The target is a DUF192 domain-containing protein from Actinomycetes.

Target sequence: MKLHNGRGWLKKDGTRIAPLEVAASHKKRTRGLLGRNGVEGAFLISPCSGVHTFQMRFPLDVAYLDRSWTVIAIVRMKRNRLGRNRLRARHVLEAEWGALERWGVSRGDRLEIEYDATR

Starting minibinder: MSKEAEKLFDMVMNAPHSLTVEMFIKEALKIAKGDKKKALEIVKEVDKKFKREHGVDAFKEVIKELQ

The two are predicted to dock like this:
């Protein structure tokens, strides 16, 4: 199913673990978190299989997710770096440096998203 | 810095968030007309400029892969 821009929750094992912002449109995915001074919770870019941090104002935790929403890689990215493309990745999840560990997110975890009610 | 290196540098600074190591290397090779040794030279010029301007070793993995 195709995702849409919006806000909600990142979930693990049926439990909300962080607030979530979803970037699904071309415009939002192209921009990512560029121009921001931080991120509250998690930022999901979909579809996406890799990112860079040139001109970012803060460093990132980055999780790569496959089509089944399983974490296939976690990378900590300092500012001004190129990331790797991962052929199996369908989504990229970004958070502040250290956040994925604090949330207990590890390679092999299956994550879910939940959109806020719109009405 | 060479015209080729300026072109590659400008591409990075204007890139969508989805730019990756693989895409960057592909562009460097395209600018170098497939010459891997020339692509490495161009990337080293860009890395030197970036180190001078921002104080970080931004292209270390790219340089390692092109060697």
């Amino acid at each position: 199913m195709k995702l849409h821009n919006g806000r909600g929750w990142l979930k693990k094992d049926g439990t909300r673990i962080a607030p979530l912002e979803v970037a699904a449109s071309h415009k939002k995915r192209t921009r990512g978190l560029l121009g921001r001074n931080g991120v509250e919770g998690a930022f999901l870019i979909s579809p996406c299989s890799g990112v860079h941090t040139f001109q970012m104002r803060f460093p990132l935790d980055v999780a790569y997710l496959d089509r089944s929403w399983t974490v296939i890689a976690i990378v900590r990215m300092k500012r001004n770096r190129l990331g790797r493309n991962r052929l199996r990745a369908r989504h990229v999840l970004e958070a502040e440096w250290g956040a994925l560990e604090r949330w207990g997110v590890s390679r092999g975890d299956r994550l879910e998203i939940e959109y806020d009610a719109t009405r | 810095m060479s015209k080729e290196a300026e072109k590659l540098f400008d591409m990075v600074m204007n890139a969508p968030h989805s730019l990756t190591v693989e895409m960057f290397i592909k562009e460097a090779l395209k600018i170098a007309k497939g010459d891997k040794k020339k692509a490495l030279e161009i990337v080293k010029e860009v890395d030197k400029k970036f180190k001078r301007e921002h104080g970080v070793d931004a292209f270390k993995e790219v340089i390692k892969e092109l060697q």

Every structure and binding outcome here comes from a computational model, and none has been measured.

## Round 1

Q: Does the binder mutation A15S damage the interface?

A: Yes, predicted binding suffers. The binder's Ala15, in a loop, only grazes the target's His52. Ser15 forms a hydrogen bond with that histidine, but the binder's Leu19 loses its backbone hydrogen bond to the same residue. The new bond may not repay the loss of the old one.

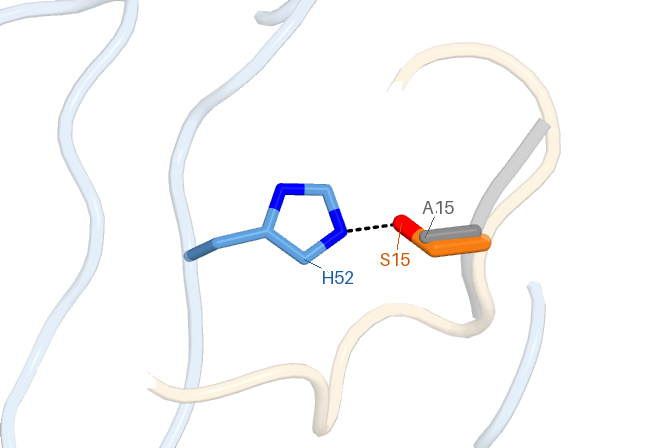
A15S beside the target's His52, with the old side chain gray, the new one orange and target residues blue. In every panel, a dashed line is a polar contact in that particular model; the discussion ignores those that don't recur across predictions.

## Round 2

Q: Does T20N make the binder less effective?

A: Yes, it is predicted to be far less effective. The binder's loop residue Thr20 rests against the target's Gly50, Arg84 and Asn85. Asn20 loses Arg84, and the binder's Glu22 also stops packing against that arginine, although its Val56 gains contact with the target's Arg81. Threonine's compact, branched shape probably helps seat this stretch against Arg84.

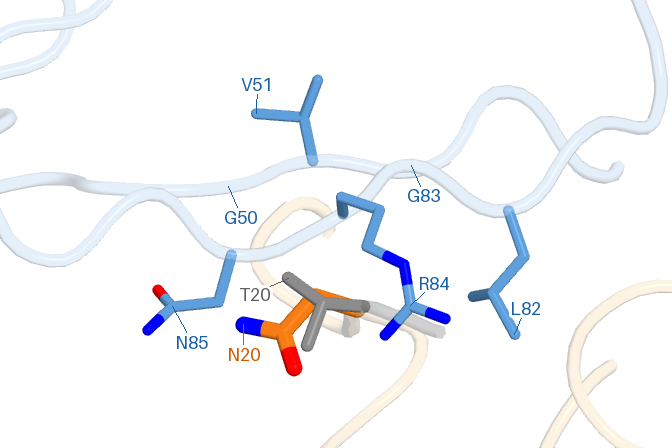
T20N with the target's Gly50, Arg84 and Asn85.

## Round 3

Q: Is T20W+V56D an upgrade over the baseline?

A: No, it is a large predicted downgrade. Like asparagine, Trp20 keeps the target's Gly50 and Asn85 but loses Arg84. In another binder loop, Asp56 turns a faint contact with the target's Arg81 into a salt bridge. Despite some added packing elsewhere, the binder's Leu19 no longer lies against the target's His52 and Leu82. The bulky tryptophan may displace its loop, but the two mutations cannot be judged separately.

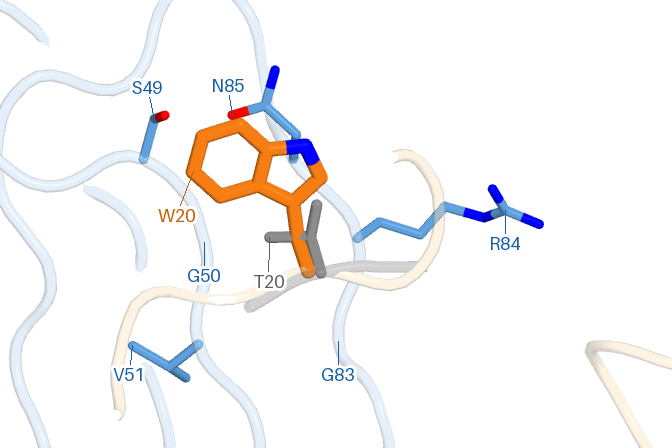
T20W among the target's Gly50, Val51, Arg84 and Asn85.

## Round 4

Q: Is A15F+E22V deleterious to binding?

A: Yes, the model finds it strongly deleterious. The binder's Phe15 finds no lasting contact, and its Leu19 loses packing with the target's His52. In the binder's second helix, Glu22 lies against the target's Arg84 and Asn85, forming a salt bridge with the first and a hydrogen bond to the backbone of the second. Valine's side chain can form neither and merely brushes Asn85. Either mutation could account for the decline.

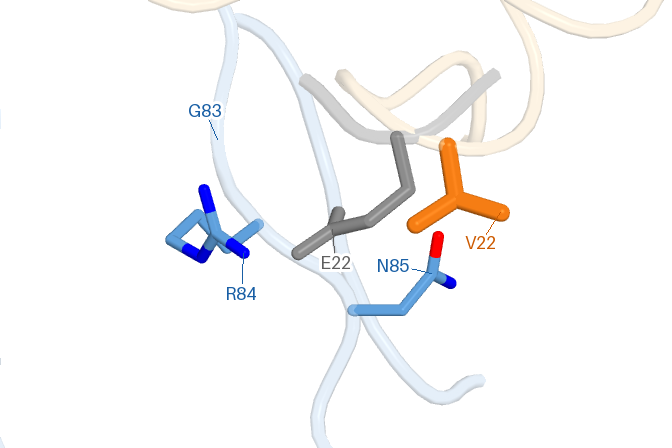
E22V near the target's Gly83, Arg84 and Asn85.

## Round 5

Q: Does the E41K variant lose or gain affinity relative to the baseline?

A: Neither, as predicted affinity stays about the same. Position 41 lies in the binder's third helix, and neither glutamate nor lysine there makes lasting contact with the target, which probably explains why reversing the charge matters so little. The starting design remains the baseline.

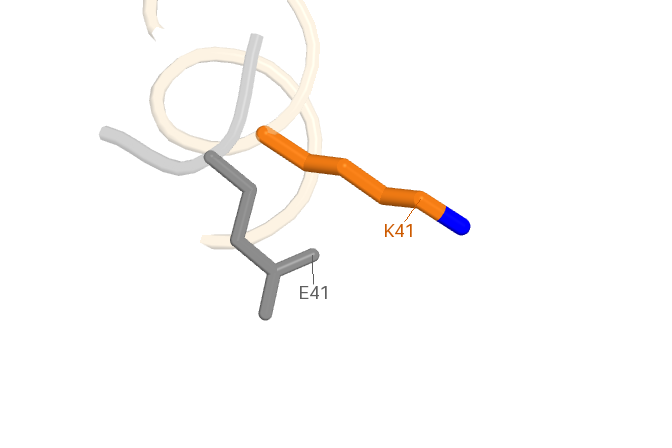
E41K, with no target residue close enough to be drawn.

## Round 6

Q: Would the A58E variant outcompete the baseline for the target?

A: No, it is expected to lose by a wide margin. The binder's Ala58, in a loop, sets its methyl group against the target's Phe54. Glu58 gives up that contact and instead lies along the target's Arg81, forming a salt bridge. A close nonpolar fit seems to be worth more here than a charge pair, which must compete with water.

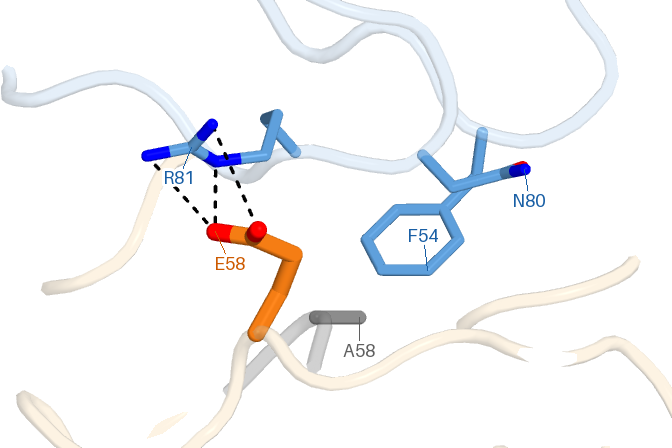
A58E with the target's Phe54, Asn80 and Arg81.

## Round 7

Q: Does F59Q harm the interface?

A: Yes, modelled binding suffers badly. The binder's loop residue Phe59 nestles against the target's Phe54 and Leu82. Gln59 only skims these and the nearby Asn80 and Arg81, and the binder's Ala58 loses its contact with Phe54 too. A polar amide is probably a poor partner for this hydrophobic patch.

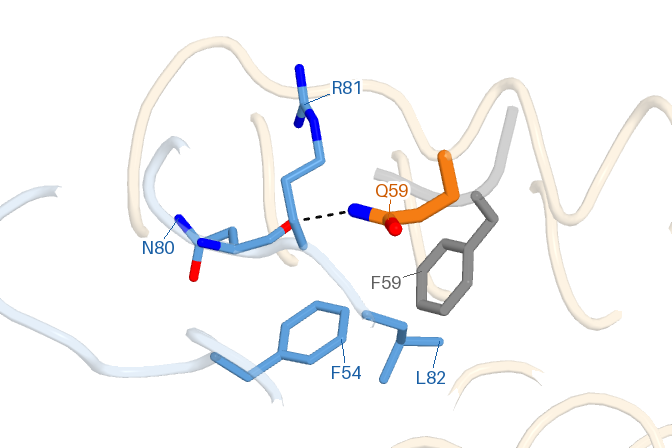
F59Q beside the target's Phe54, Asn80, Arg81 and Leu82.

## Round 8

Q: Does V12K+F50W leave the binder less effective?

A: Yes, far less effective by prediction. In the binder's first helix, Lys12 touches the target's Phe54 as valine does. In its third, Trp50 keeps phenylalanine's contacts with the target's Phe54 and Asn80. The only loss is the hydrogen bond from the backbone of the binder's Met13 to the target's Gln55, so the contacts explain little of the drop. A charge beside the hydrophobic patch or an oversized ring could be responsible.

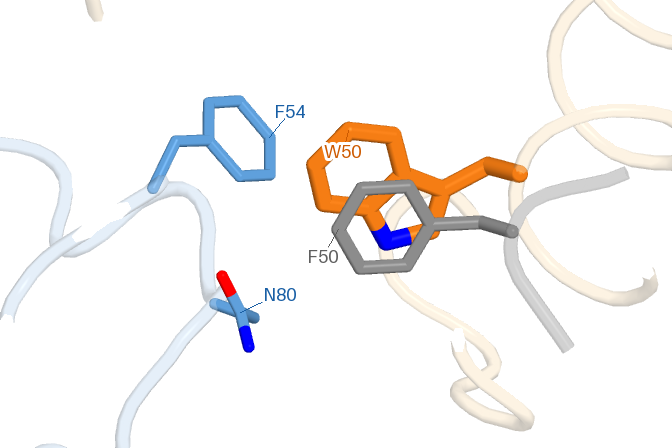
F50W next to the target's Phe54 and Asn80.

## Round 9

Q: Is H17Y+F50S a step up from the baseline?

A: No, it is a long step down in predicted binding. The binder's loop residue His17 pairs its backbone with the target's Thr30 and His52, touches Gly32 and Val51, and hydrogen-bonds to Glu94 and the His52 backbone. Tyr17 lies against Thr30, Ile45 and Val51, but of those bonds it keeps just the backbone pairing with His52. The binder's Pro16 also loses Thr30, and its Leu19 loses the backbone bond to His52. Ser50, meanwhile, gives up the target's Phe54 and Asn80. Both the thinner polar network and the missing aromatic ring may contribute.

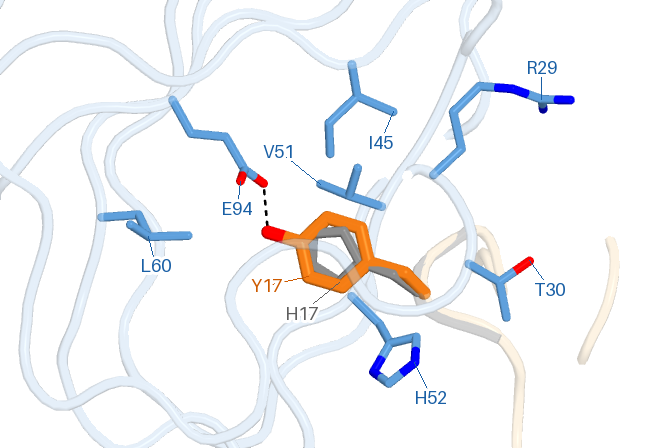
H17Y among the target's Thr30, Ile45, Val51, His52 and Glu94.

## Round 10

Q: Is A15L detrimental to binding?

A: Yes, it is predicted to be highly detrimental. The binder's Leu15 touches the target's His52 as faintly as alanine does. The binder's Thr20 gains contact with the target's Gly83, but its Leu19 loses packing against His52. Serine, phenylalanine and leucine at position 15 all coincide with a lost contact between Leu19 and His52, suggesting that anything larger than alanine disturbs this loop.

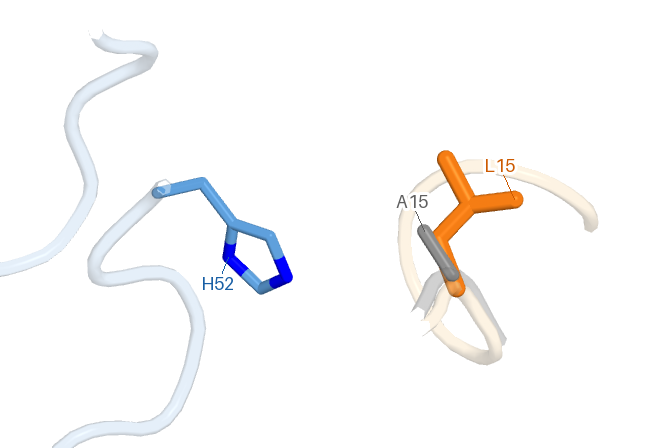
A15L beside the target's His52.

## Round 11

Q: Does the F59M variant gain or lose affinity against the baseline?

A: The model shows no clear gain or loss. The binder's Met59 preserves phenylalanine's contacts with the target's Phe54 and Leu82. Set beside the glutamine result, this suggests that the site needs a sizeable hydrophobic side chain, though not necessarily an aromatic one. The baseline keeps Phe59.

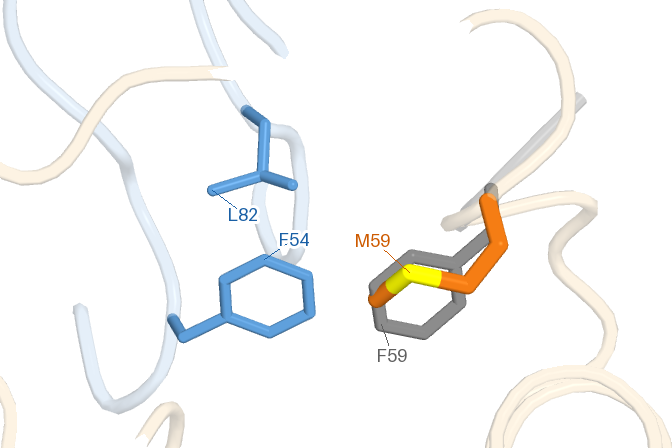
F59M with the target's Phe54 and Leu82.

## Round 12

Q: Would the A58H+F59W variant beat the baseline to the target?

A: No, it is predicted to lose heavily. The model cannot place this variant on the target with confidence, so its contacts are unknown. In the baseline, the binder's Ala58 and Phe59 both meet the target's Phe54, and Phe59 also reaches Leu82. Enlarging both neighbors may overcrowd that surface.

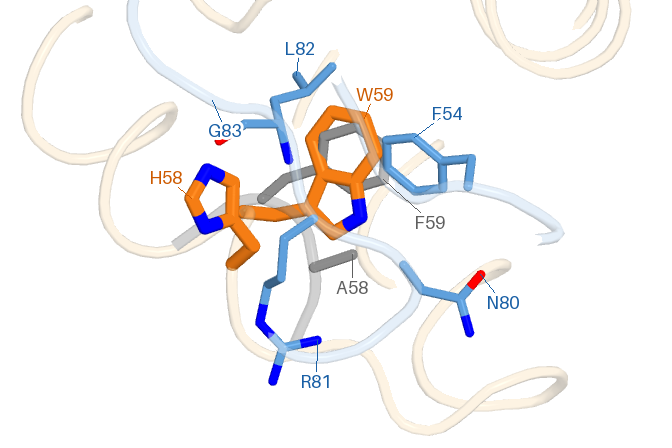
A58H+F59W laid onto the baseline's pose, near the target's Phe54, Asn80, Arg81 and Leu82.

## Round 13

Q: Does H17Q+V21T damage the interface?

A: No, it is predicted to benefit binding. The binder's Gln17 retains histidine's bonds to the target's Thr30, His52 and Glu94, while adding contact with Leu34 and a hydrogen bond to the Leu33 backbone. Its flexible amide, able to donate and accept hydrogen bonds, may suit this polar site better than a ring.

At the start of the binder's second helix, Thr21 keeps valine's backbone pairing with the target's Gly83 and its contact with Arg84. It gives up Leu82 but adds a hydrogen bond to the Gly83 backbone, as a hydroxyl on a valine-like frame can. Neither mutation is tested alone, and both enter the new baseline.

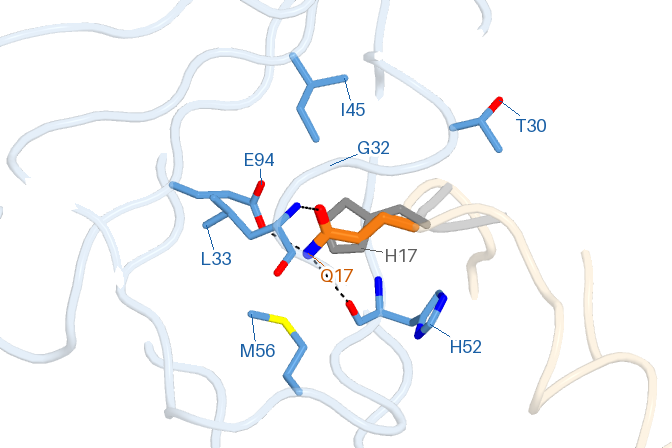
H17Q among the target's Thr30, Gly32, Leu33, His52 and Glu94.

## Round 14

Q: Does Q17L+A58W render the binder less effective?

A: Yes, it is expected to be much less effective. No reliable bound arrangement emerges, so any explanation rests on the baseline. Leucine at binder position 17 cannot make glutamine's side-chain hydrogen bonds, including the one to the target's Glu94. Tryptophan at 58 puts a large ring system where a methyl group meets the target's Phe54. Either could be costly.

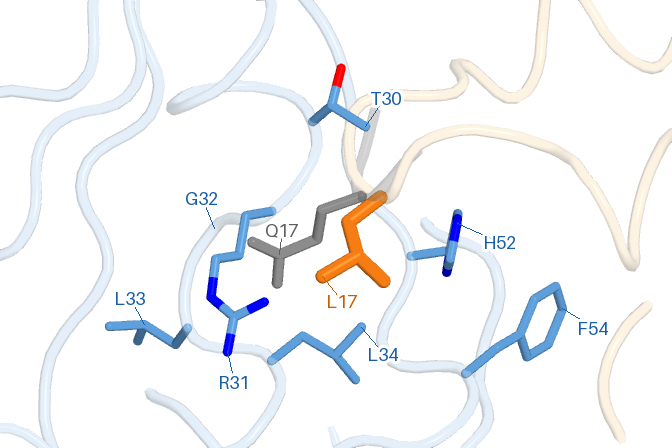
Q17L near the target's Thr30, Gly32, Leu33, Leu34 and His52.

## Round 15

Q: Is S18T an upgrade over the baseline?

A: Yes, it is a predicted upgrade. The binder's loop residue Ser18 lightly touches the target's Cys48, Gly50, Val51 and His52. Thr18 also brushes Arg29 and Ile45, but all these contacts stay faint. The backbone of the binder's Ala15 gains a hydrogen bond to His52, while its Gln17 loses contact with Val51. These shifts do not clearly explain the gain, though a branched side chain may steady the loop. Thr18 joins Gln17 and Thr21 in the baseline.

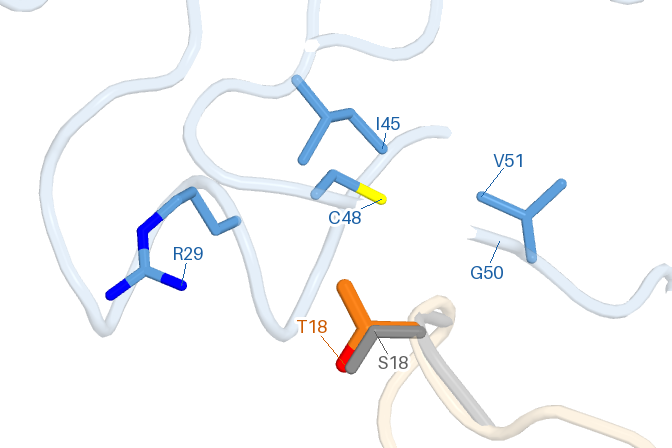
S18T with the target's Arg29, Ile45, Cys48, Gly50 and Val51.

## Round 16

Q: Is M13L+L19G deleterious to binding?

A: Yes, it is deleterious in the model. In the binder's first helix, Leu13 keeps the backbone hydrogen bond to the target's Gln55 but loses methionine's packing against it. Gly19 likewise keeps its backbone pairing with the target's His52 but has no side chain to rest against His52 and Leu82. New contacts from the binder's Ala15 and Thr20 apparently do not compensate. Backbone bonds seem to need the packing around them, though the cost cannot be divided between the mutations.

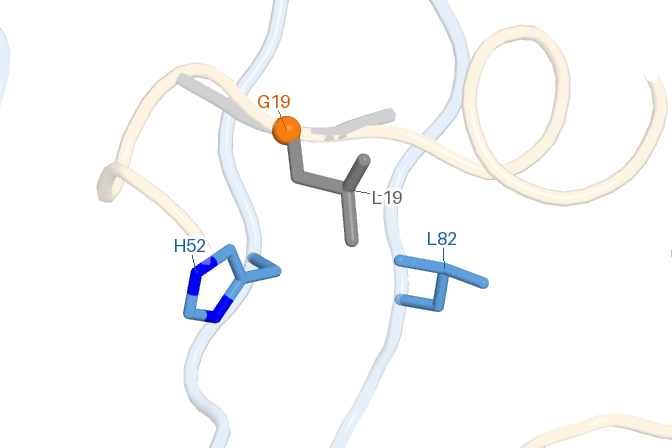
L19G beside the target's His52 and Leu82.

## Round 17

Q: Does the A58V variant lose or gain affinity relative to the baseline?

A: It loses a great deal of predicted affinity. The binder's Val58 still touches the target's Phe54, and its Thr21 even gains packing and a hydrogen bond with the target's Leu82, so the contacts do not explain the loss. Every replacement tried for Ala58 fares poorly, alone or paired, which suggests that the space or the loop's shape calls for a small residue.

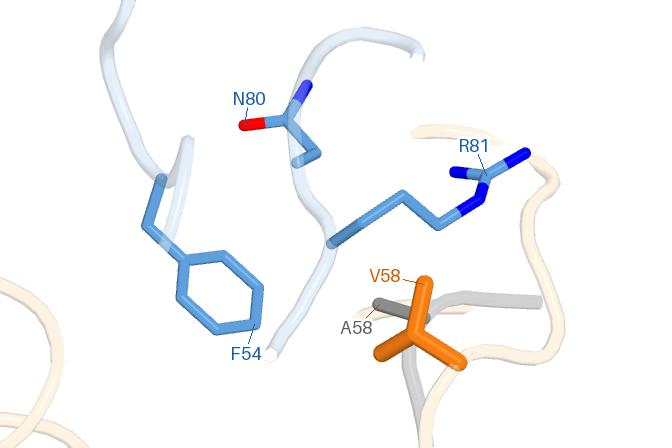
A58V with the target's Phe54, Asn80 and Arg81.

## What the target wants

The best design overall comes from round 15 and carries H17Q+S18T+V21T. It is predicted to bind far better than the starting design, with a confidently modelled interface.

Final minibinder: MSKEAEKLFDMVMNAPQTLTTEMFIKEALKIAKGDKKKALEIVKEVDKKFKREHGVDAFKEVIKELQ

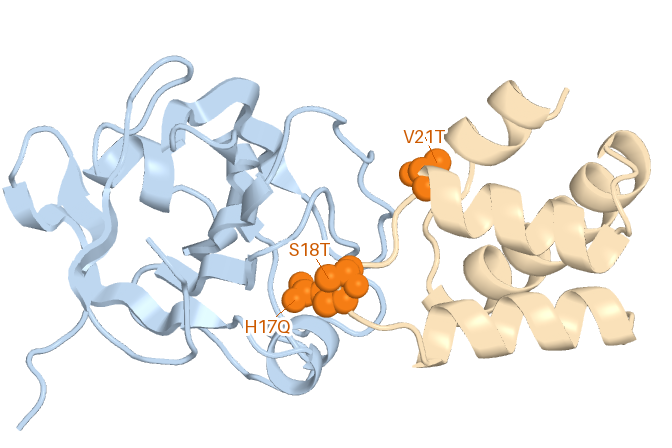
The final complex, with the target pale blue, the binder pale orange and the side chains that differ from the start as orange spheres.

The predictions favor a binder whose loop at positions 15 to 20 makes backbone hydrogen bonds with the target's Thr30 and His52. That loop does best with a small alanine at 15, threonines at 18 and 20, and a polar residue at 17 that can reach the target's Glu94. The binder's Pro16 rests against the target's Thr30, and its Leu19 against His52 and Leu82. Gln17 is favored together with Thr21, which bonds to the target's Gly83 backbone. The binder's acidic Glu22 and Glu65 pair with the target's Arg84, though neither is tested alone.

The target's Phe54 and Leu82 appear to want well-fitted hydrophobic partners, supplied by the binder's Val12, Phe24, Phe50, Ala58 and Phe59, with methionine about as good at 59. The predictions argue against enlarging binder position 15 or 58, replacing Thr20 with asparagine, putting a polar amide at 59, or giving up nonpolar packing for a salt bridge to the target's Arg81.